Designing a binder for a mixed surface on a pre-16S rRNA nuclease

How does one small protein satisfy a surface that is greasy, polar and charged all at once? That is the problem posed by this site on the putative pre-16S rRNA nuclease from Pseudomonadota, an enzyme family linked to the maturation of ribosomal RNA. The target's F28, L37 and W59 offer hydrophobic and aromatic surface. Its T31, T33 and T35 lie among them and can form hydrogen bonds. Its R10 and R60 carry positive charge, and its E58 carries negative charge. A binder has to cover the greasy parts without leaving the polar and charged ones unanswered.

Target sequence: MPDNDQATPRTLLAFDFGLRRVGVAVGFPQTGTATPLQTIAWQSYDELWSRIAPLIQEWRPQRLLVGMPNLHSGEKHDLEKPIRRFAAQLEKRFDIATEFVDESYSSRDAEARLREIRRSGRKKKIDKTEIDRLAAALLIEQWMESRPPVSG

The starting design is a 90-residue minibinder that meets this surface mainly through its second helix. There, E23, Q26, H27 and A30 lie against the target's F28, K29 pairs with E58, Y33 rests on W59, and Y35 covers T35 and P36.

Starting binder sequence: ELRRFLAIYEEALQSDDVEALMEAYQHSKAVYYGYLKDALPPDLEARRDRFLQRVREVARSAPDGPDSAARRKAAIREMVALLRAYLAQQ

Structure prediction before any mutation:
Amino acid sequence: MPDNDQATPRTLLAFDFGLRRVGVAVGFPQTGTATPLQTIAWQSYDELWSRIAPLIQEWRPQRLLVGMPNLHSGEKHDLEKPIRRFAAQLEKRFDIATEFVDESYSSRDAEARLREIRRSGRKKKIDKTEIDRLAAALLIEQWMESRPPVSG
Amino acid sequence: ELRRFLAIYEEALQSDDVEALMEAYQHSKAVYYGYLKDALPPDLEARRDRFLQRVREVARSAPDGPDSAARRKAAIREMVALLRAYLAQQ
């Protein structure tokens, strides 16, 4: 019965969390687009939150997505506990509903996409920070594909 | 894929739909940060600066004011010009 709180958000932010870098992307479900924004290199959690806060202020997302390896299989992953802590802090600090998205293949797909962009002549080499933020954009694409289309 | 985004902005500029213009404007900022900020050659810096100036004008103005759609369109036009110049060099 509780389905009226499930309205499709207009703007999403997604995070590909890592212990040294966090990839960030923004999504626009109404147009079906997901765009990499930046990669945050960080050394302390205080630094990380100070870097995320301006993104929340600028984009005003209505939903946050966090990649979780092995979400559907349930297999353990070294990053599971840090990812759960990161997601809990996001929701607590910013009061925005936060969801996990299975990221088992997102980094491989991100690398393949960057190789295609390089063949088109826009970039000459692959950068790990580009992979991180493109992986975050793929989380948004997966999230949008798992949803029924909004009528309209 | 930048060509697909360019088409989205060109279509939005022909529209009277306020929601579509707001979304295209936000999308144009995302494309700048995600694809262009670290990729622009020096000869496109003047176009980058014009786009960013329009973004600042939108941010400083009332979101529901009578000029809000025009300010968003101006920013989107600068993104179209920037993308066209960037793609022509590719």

Both the complexes and the binding outcomes described here are computed, not measured in a laboratory. Each step changes the current lead, which is the best design so far, and a change is carried forward only if the prediction improves.

1. Does the A30->Y variant retain less affinity for the target than the starting design? Yes, it is predicted to retain less, so the start remains the current lead. A30 sits in the middle of the binder's second helix, where its small side chain touches the target's F28, T35 and W59. With tyrosine there, the model gives no placement that can be trusted, so any new contacts are unknown. A likely reason is size: a large ring has to fit where a single methyl group did.

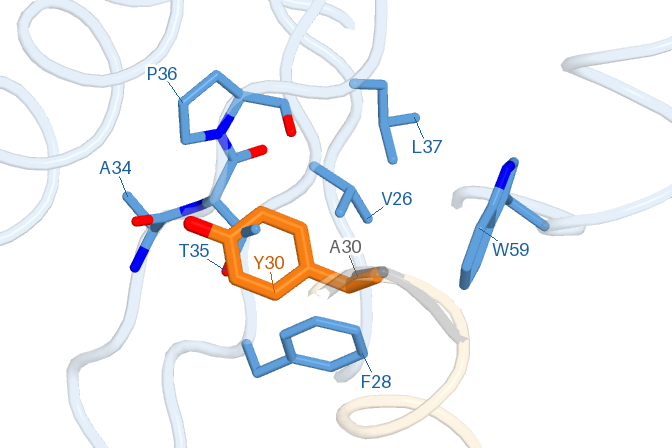
A30->Y, with the old side chain gray, the new one orange and the target's V26, F28, A34, T35, P36, L37 and W59 blue; the variant is laid onto the earlier design's pose. The close-ups each come from a single predicted structure, whose polar contacts are dashed; the text counts only contacts that most of the models share.

2. Will the target be bound less tightly after A30->L? Yes, much less tightly, according to the prediction, and the current lead is unchanged. Alanine's contacts with the target's F28, T35 and W59 are again replaced by an uncertain pose. Leucine is hydrophobic, as the neighboring F28 and W59 are, so greasiness alone does not secure a place here. Its extra bulk may be the difficulty.

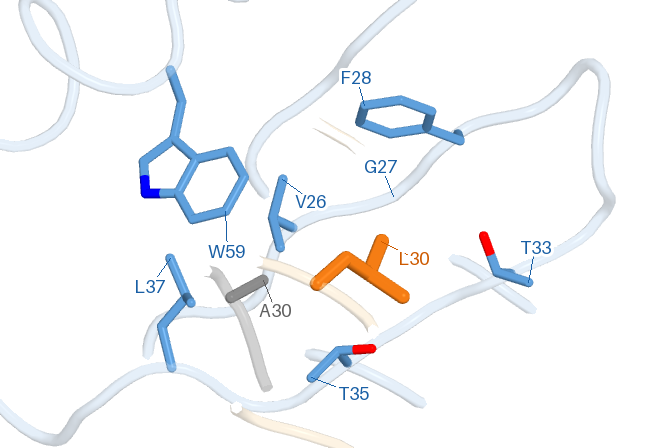
A30->L beside the target's V26, G27, F28, T33, T35, L37 and W59.

3. Gain, loss or no change from A30->M? Loss, the model predicts, and the start is still the current lead. Methionine is long and flexible, which might be expected to help it find room between the target's F28, T35 and W59. Even so, the complex is not modelled with confidence. The result is consistent with a position that has little space for anything larger than alanine.

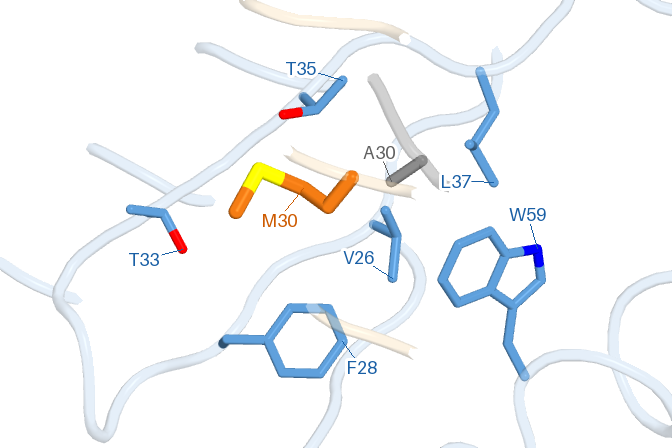
A30->M beside the target's V26, F28, T33, T35, L37 and W59.

4. Does the variant with E19->N and Y86->S retain less affinity than the current lead? No, it is predicted to retain about the same, and neither change is carried forward. E19, in the second helix, only grazes the target's R10, while Y86, in the fourth helix, only grazes R122. Both replacements lose even that lasting touch. Since the old contacts are so light, there is probably little to lose, though the pair cannot show what each change does alone.

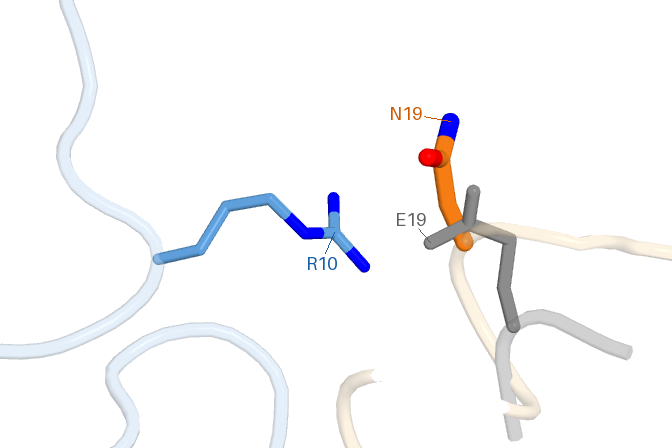
E19->N beside the target's R10.

5. Will the target be bound less tightly after Q90->S? No, about equally tightly in the prediction, and the current lead stays as it is. Q90 is in a loop at the very end of the binder, with a marginal contact to the target's R122. Serine is shorter and makes no steady contact. Elsewhere, the binder's E19 now lies against the target's R10, but this brings no clear benefit. The chain end seems to matter little to the predicted binding.

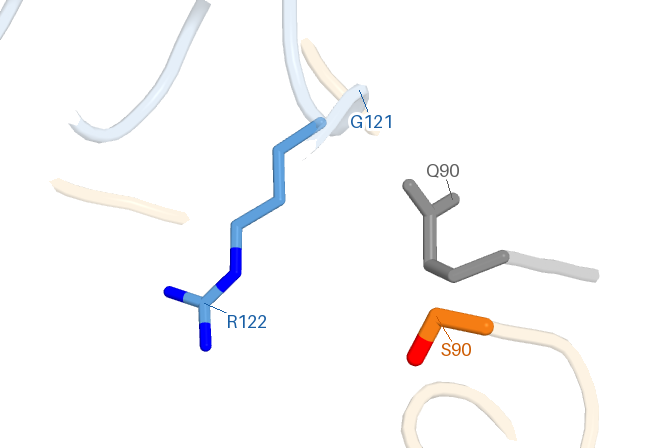
Q90->S beside the target's G121 and R122.

6. Gain, loss or no change from E19->A? No real change is predicted, so glutamate stays in the current lead. Alanine removes both the negative charge and the slight contact with the target's R10. Meanwhile, the binder's Q26 gains a hydrogen bond to the backbone of the target's E58, and its H27 no longer rests on T33. These shifts may offset each other, but the contacts do not prove it.

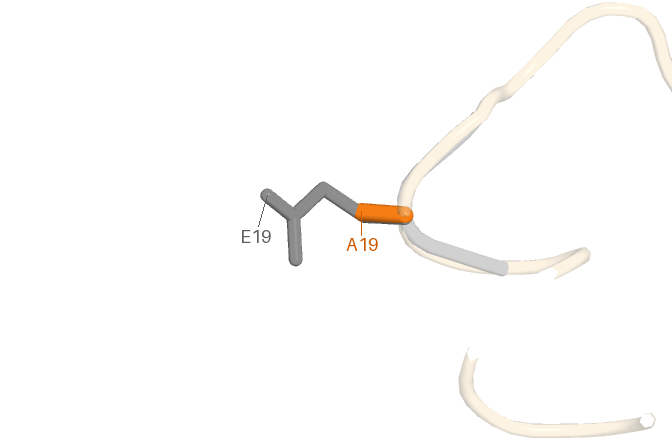
E19->A, with the old binder laid onto the new pose and no target residue close enough to be drawn.

7. Does the K29->E variant retain less affinity than the current lead? Yes, far less by prediction, and lysine is kept. K29 lies in the second helix, where it forms a salt bridge with the target's E58 and also covers part of W59. Glutamate reverses the charge, and the model can no longer place the binder reliably. The likely reason is plain: a negative side chain now faces a negative target residue.

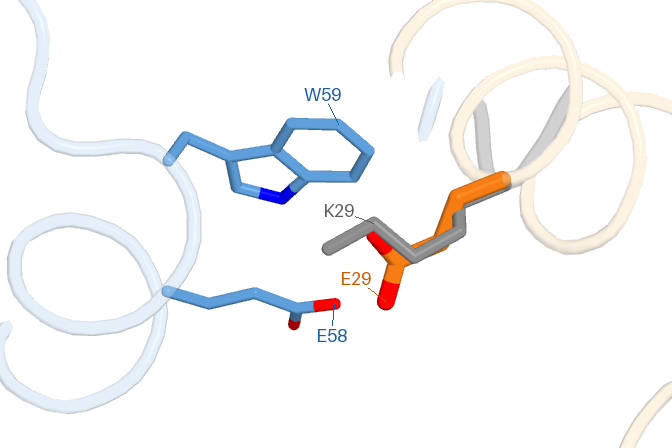
K29->E beside the target's E58 and W59, with the variant laid onto the earlier design's pose.

8. Will the target be bound less tightly after F5->R? No, much more tightly, the model predicts, and this variant becomes the current lead. F5 is in the first helix and has no steady contact with the target. Arginine lies against the target's T33 and forms hydrogen bonds to T35 and to the backbone of A34. Other contacts also move: I8 reaches T31, E23 reaches Q30, and Q26 bonds to the backbone of E58, while A30 moves off F28. A long, polar side chain probably suits this stretch because it can bond where phenylalanine's side chain cannot.

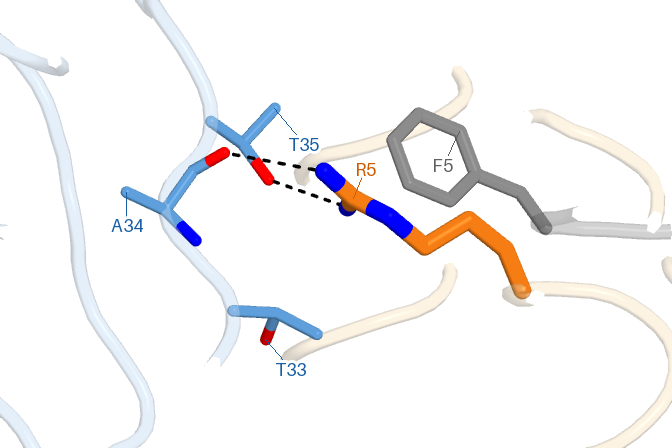
F5->R beside the target's T33, A34 and T35.

9. Gain, loss or no change from K29->D together with Y35->N? A large loss is predicted, so both changes are dropped and the design with R5 remains the current lead. K29 pairs with the target's E58 and covers W59, while Y35, further along the same helix, covers T35 and P36. With both replaced, no dependable pose emerges. Aspartate would again set negative against negative at E58, a probable handicap, but the pair does not reveal how much the loss of the tyrosine adds.

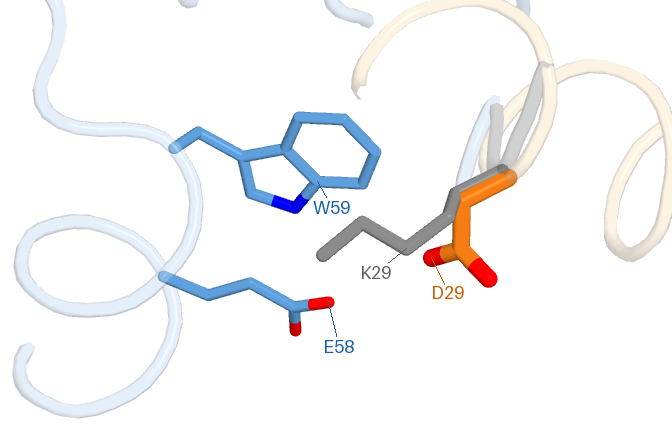
K29->D beside the target's E58 and W59, with the variant laid onto the earlier design's pose.

10. Does the A30->R variant retain less affinity than the current lead? Yes, far less in the model, and alanine stays. In the lead, A30 touches the target's T35 and W59. Here the binder settles in a different pose, with R30 against F28 and close to the target's R10. Two positive charges near each other are unfavorable, and arginine is also much larger than alanine. Either could contribute to the predicted loss.

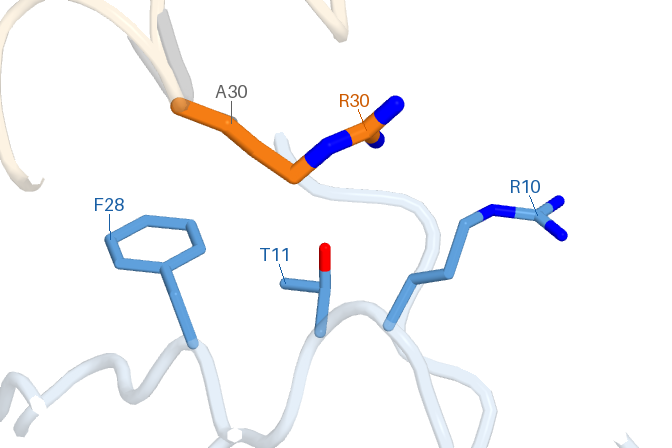
A30->R beside the target's R10, T11 and F28, with the old binder laid onto the new pose.

11. Will the target be bound less tightly after H27->D? Yes, less tightly, the prediction says, and histidine remains in the current lead. H27, in the second helix, rests on the target's F28 and T33. Aspartate still touches F28 and forms a hydrogen bond to T33, so the position is not empty. However, E23 loses its contact with F28, and Q26 loses its bond to the backbone of E58. A small charged group is probably a poorer partner for an aromatic surface than histidine's ring.

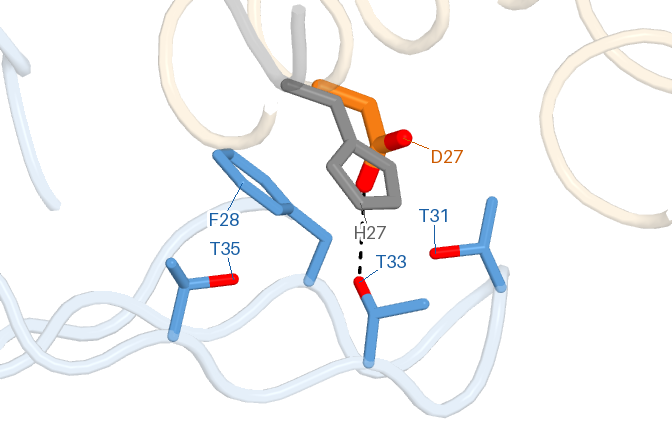
H27->D beside the target's F28, T31, T33 and T35.

12. Gain, loss or no change from Y33->I? Gain, by the model's estimate, and the variant becomes the current lead. Y33 sits near the end of the second helix. It rests on the target's W59 in the starting design but has no steady contact in the lead that carries R5. Isoleucine at this position lies against the target's L37. A compact hydrophobic side chain beside a hydrophobic leucine is a sensible match, and may account for the improvement.

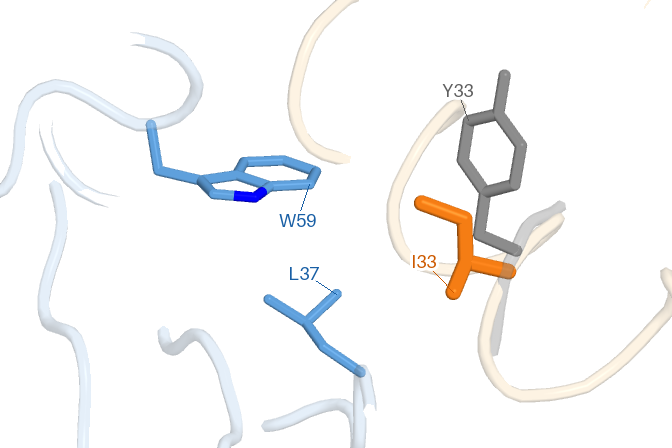
Y33->I beside the target's L37 and W59.

13. Does the E19->I variant retain less affinity than the current lead? Yes, far less is expected, and glutamate is kept. E19 has only a faint contact with the target's R10, and the isoleucine variant yields no reliable pose. Losing the negative charge is not a sufficient explanation, because alanine lost it too, in an earlier lead, with little predicted effect. The contacts leave this result unexplained.

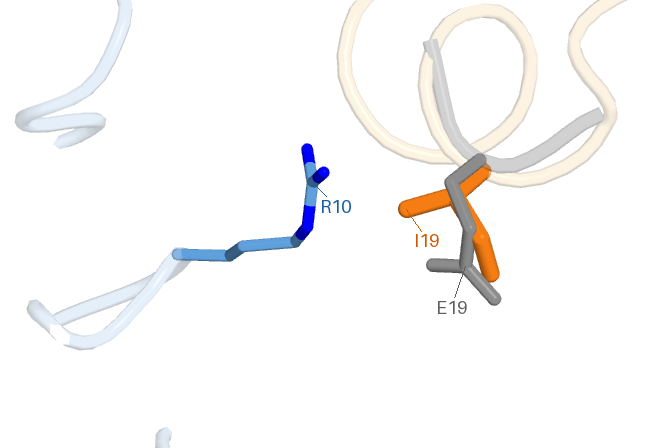
E19->I beside the target's R10, with the variant laid onto the earlier design's pose.

14. Will the target be bound less tightly after K29->I? Yes, much less tightly in the prediction, so the current lead keeps its lysine. Isoleucine might seem suited to the target's W59, but it cannot form the salt bridge that K29 makes with E58. No confident placement results. Since this side chain is neutral, repulsion is not needed for a loss here; the missing positive charge may be enough.

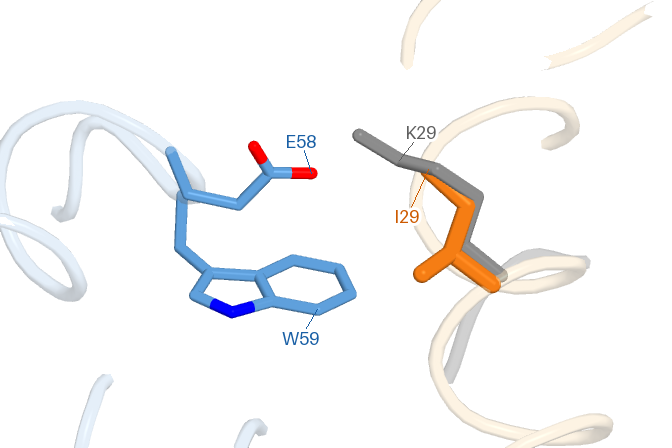
K29->I beside the target's E58 and W59, with the variant laid onto the earlier design's pose.

15. Gain, loss or no change from A30->L, now tried in the improved lead? A large loss is predicted once more, and alanine stays. The surroundings have changed since the first attempt, with R5 and I33 now in the binder and A30 touching the target's T35 and W59. Leucine still gives no settled pose. The new neighbors do not appear to make room for its larger side chain.

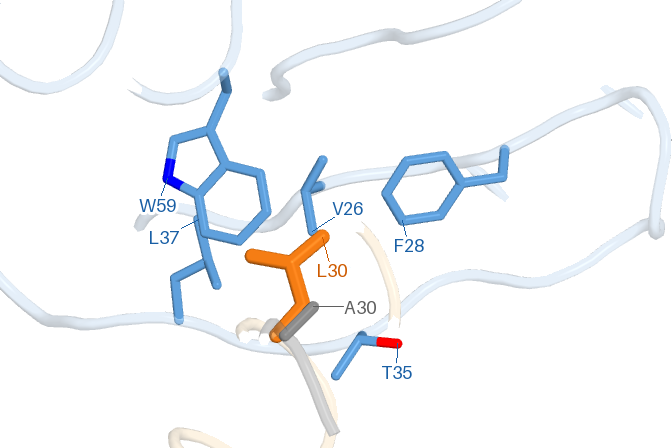
A30->L beside the target's V26, F28, T35, L37 and W59, with the variant laid onto the earlier design's pose.

16. Does the variant with Q26->M and I33->H retain less affinity than the current lead? Yes, far less, the model predicts, and both changes are rejected. M26 still covers the target's F28 and W59, but the hydrogen bond from Q26 to the backbone of E58 is gone. H33 has no steady contact, whereas I33 lay against L37. The binder's R4 also loses its bond to the backbone of G32, and E23 its contact with Q30. Methionine's side chain cannot replace glutamine's hydrogen bonding, but the two changes' shares of the loss cannot be separated.

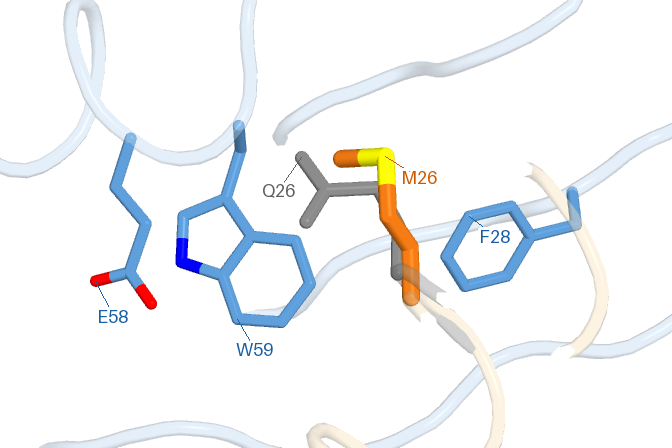
Q26->M beside the target's F28, E58 and W59.

17. Will the target be bound less tightly after M22->Y and E23->I together? No, more tightly by prediction, and the pair enters the current lead. M22, in the second helix, has no steady contact, while Y22 lies against the target's R10. E23 has a salt bridge with R10 and touches F28 and Q30; I23 gives up the salt bridge but still covers all three residues. Tyrosine's added aromatic surface may compensate for the lost charge pair, though the credit belongs to the two changes jointly.

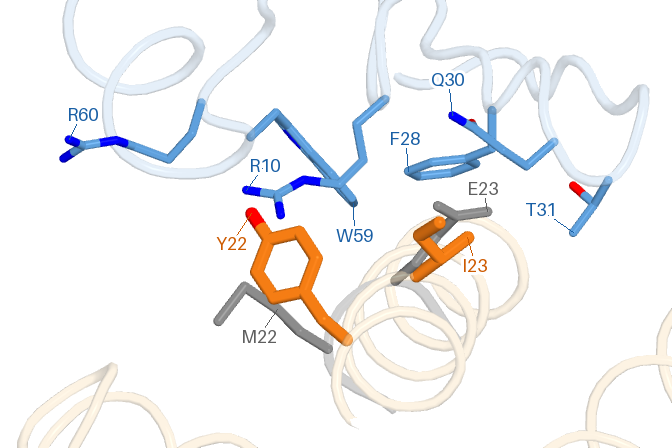
M22->Y and E23->I beside the target's R10, F28, Q30, T31, W59 and R60.

18. Gain, loss or no change from A30->V? A large loss is predicted, and the current lead keeps its alanine. Valine is only modestly larger, yet the contacts with the target's T35 and W59 give way to a pose that cannot be trusted. This fits the idea that space is tight at position 30, even for a small increase in size.

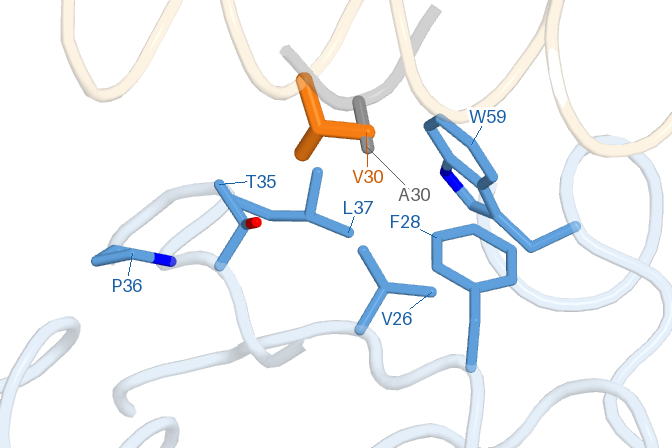
A30->V beside the target's V26, F28, T35, P36, L37 and W59.

The best design overall is therefore the one from step 17, which carries F5->R, M22->Y, E23->I and Y33->I. It is predicted to bind far better than the start, and its modelled interface is confident.

Final binder sequence: ELRRRLAIYEEALQSDDVEALYIAYQHSKAVYIGYLKDALPPDLEARRDRFLQRVREVARSAPDGPDSAARRKAAIREMVALLRAYLAQQ

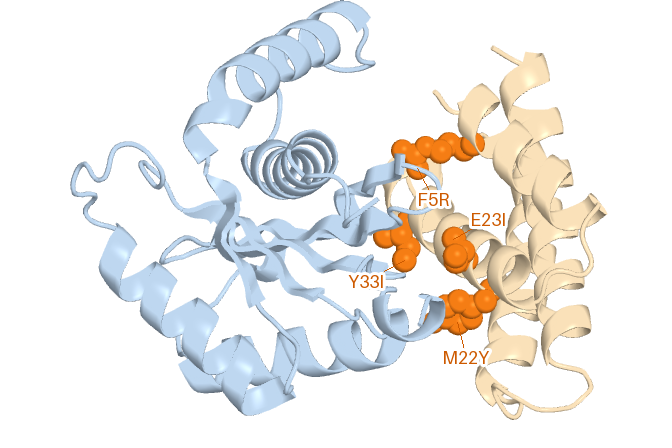
The whole final complex, with the target pale blue, the binder pale orange and the side chains that differ from the start shown as orange spheres.

What, then, does this target want from a binder? The predictions favor a second helix that covers the target's F28 and W59, supported by a first helix that supplies hydrogen bonds. At position 5, arginine serves the threonine-rich stretch from T33 to T35 far better than phenylalanine. At position 29, a positive side chain is favored opposite E58: glutamate and isoleucine each fail alone, and aspartate fails alongside a second change.

Position 30 is best left as alanine, since tyrosine, leucine, methionine, arginine and valine are all predicted to weaken binding. Position 33 favors isoleucine over tyrosine near L37 and W59, while histidine there has been tried only together with a change at 26. Histidine is preferred to aspartate at 27. Tyrosine at 22 and isoleucine at 23 help as a pair around R10, F28 and Q30, with their separate effects unknown.

Position 19 tolerates alanine, and apparently asparagine, but not isoleucine. What should a designer avoid? Above all, negative charge facing E58 and extra bulk at position 30. Changes at the binder's far end, near R122, seem to offer little.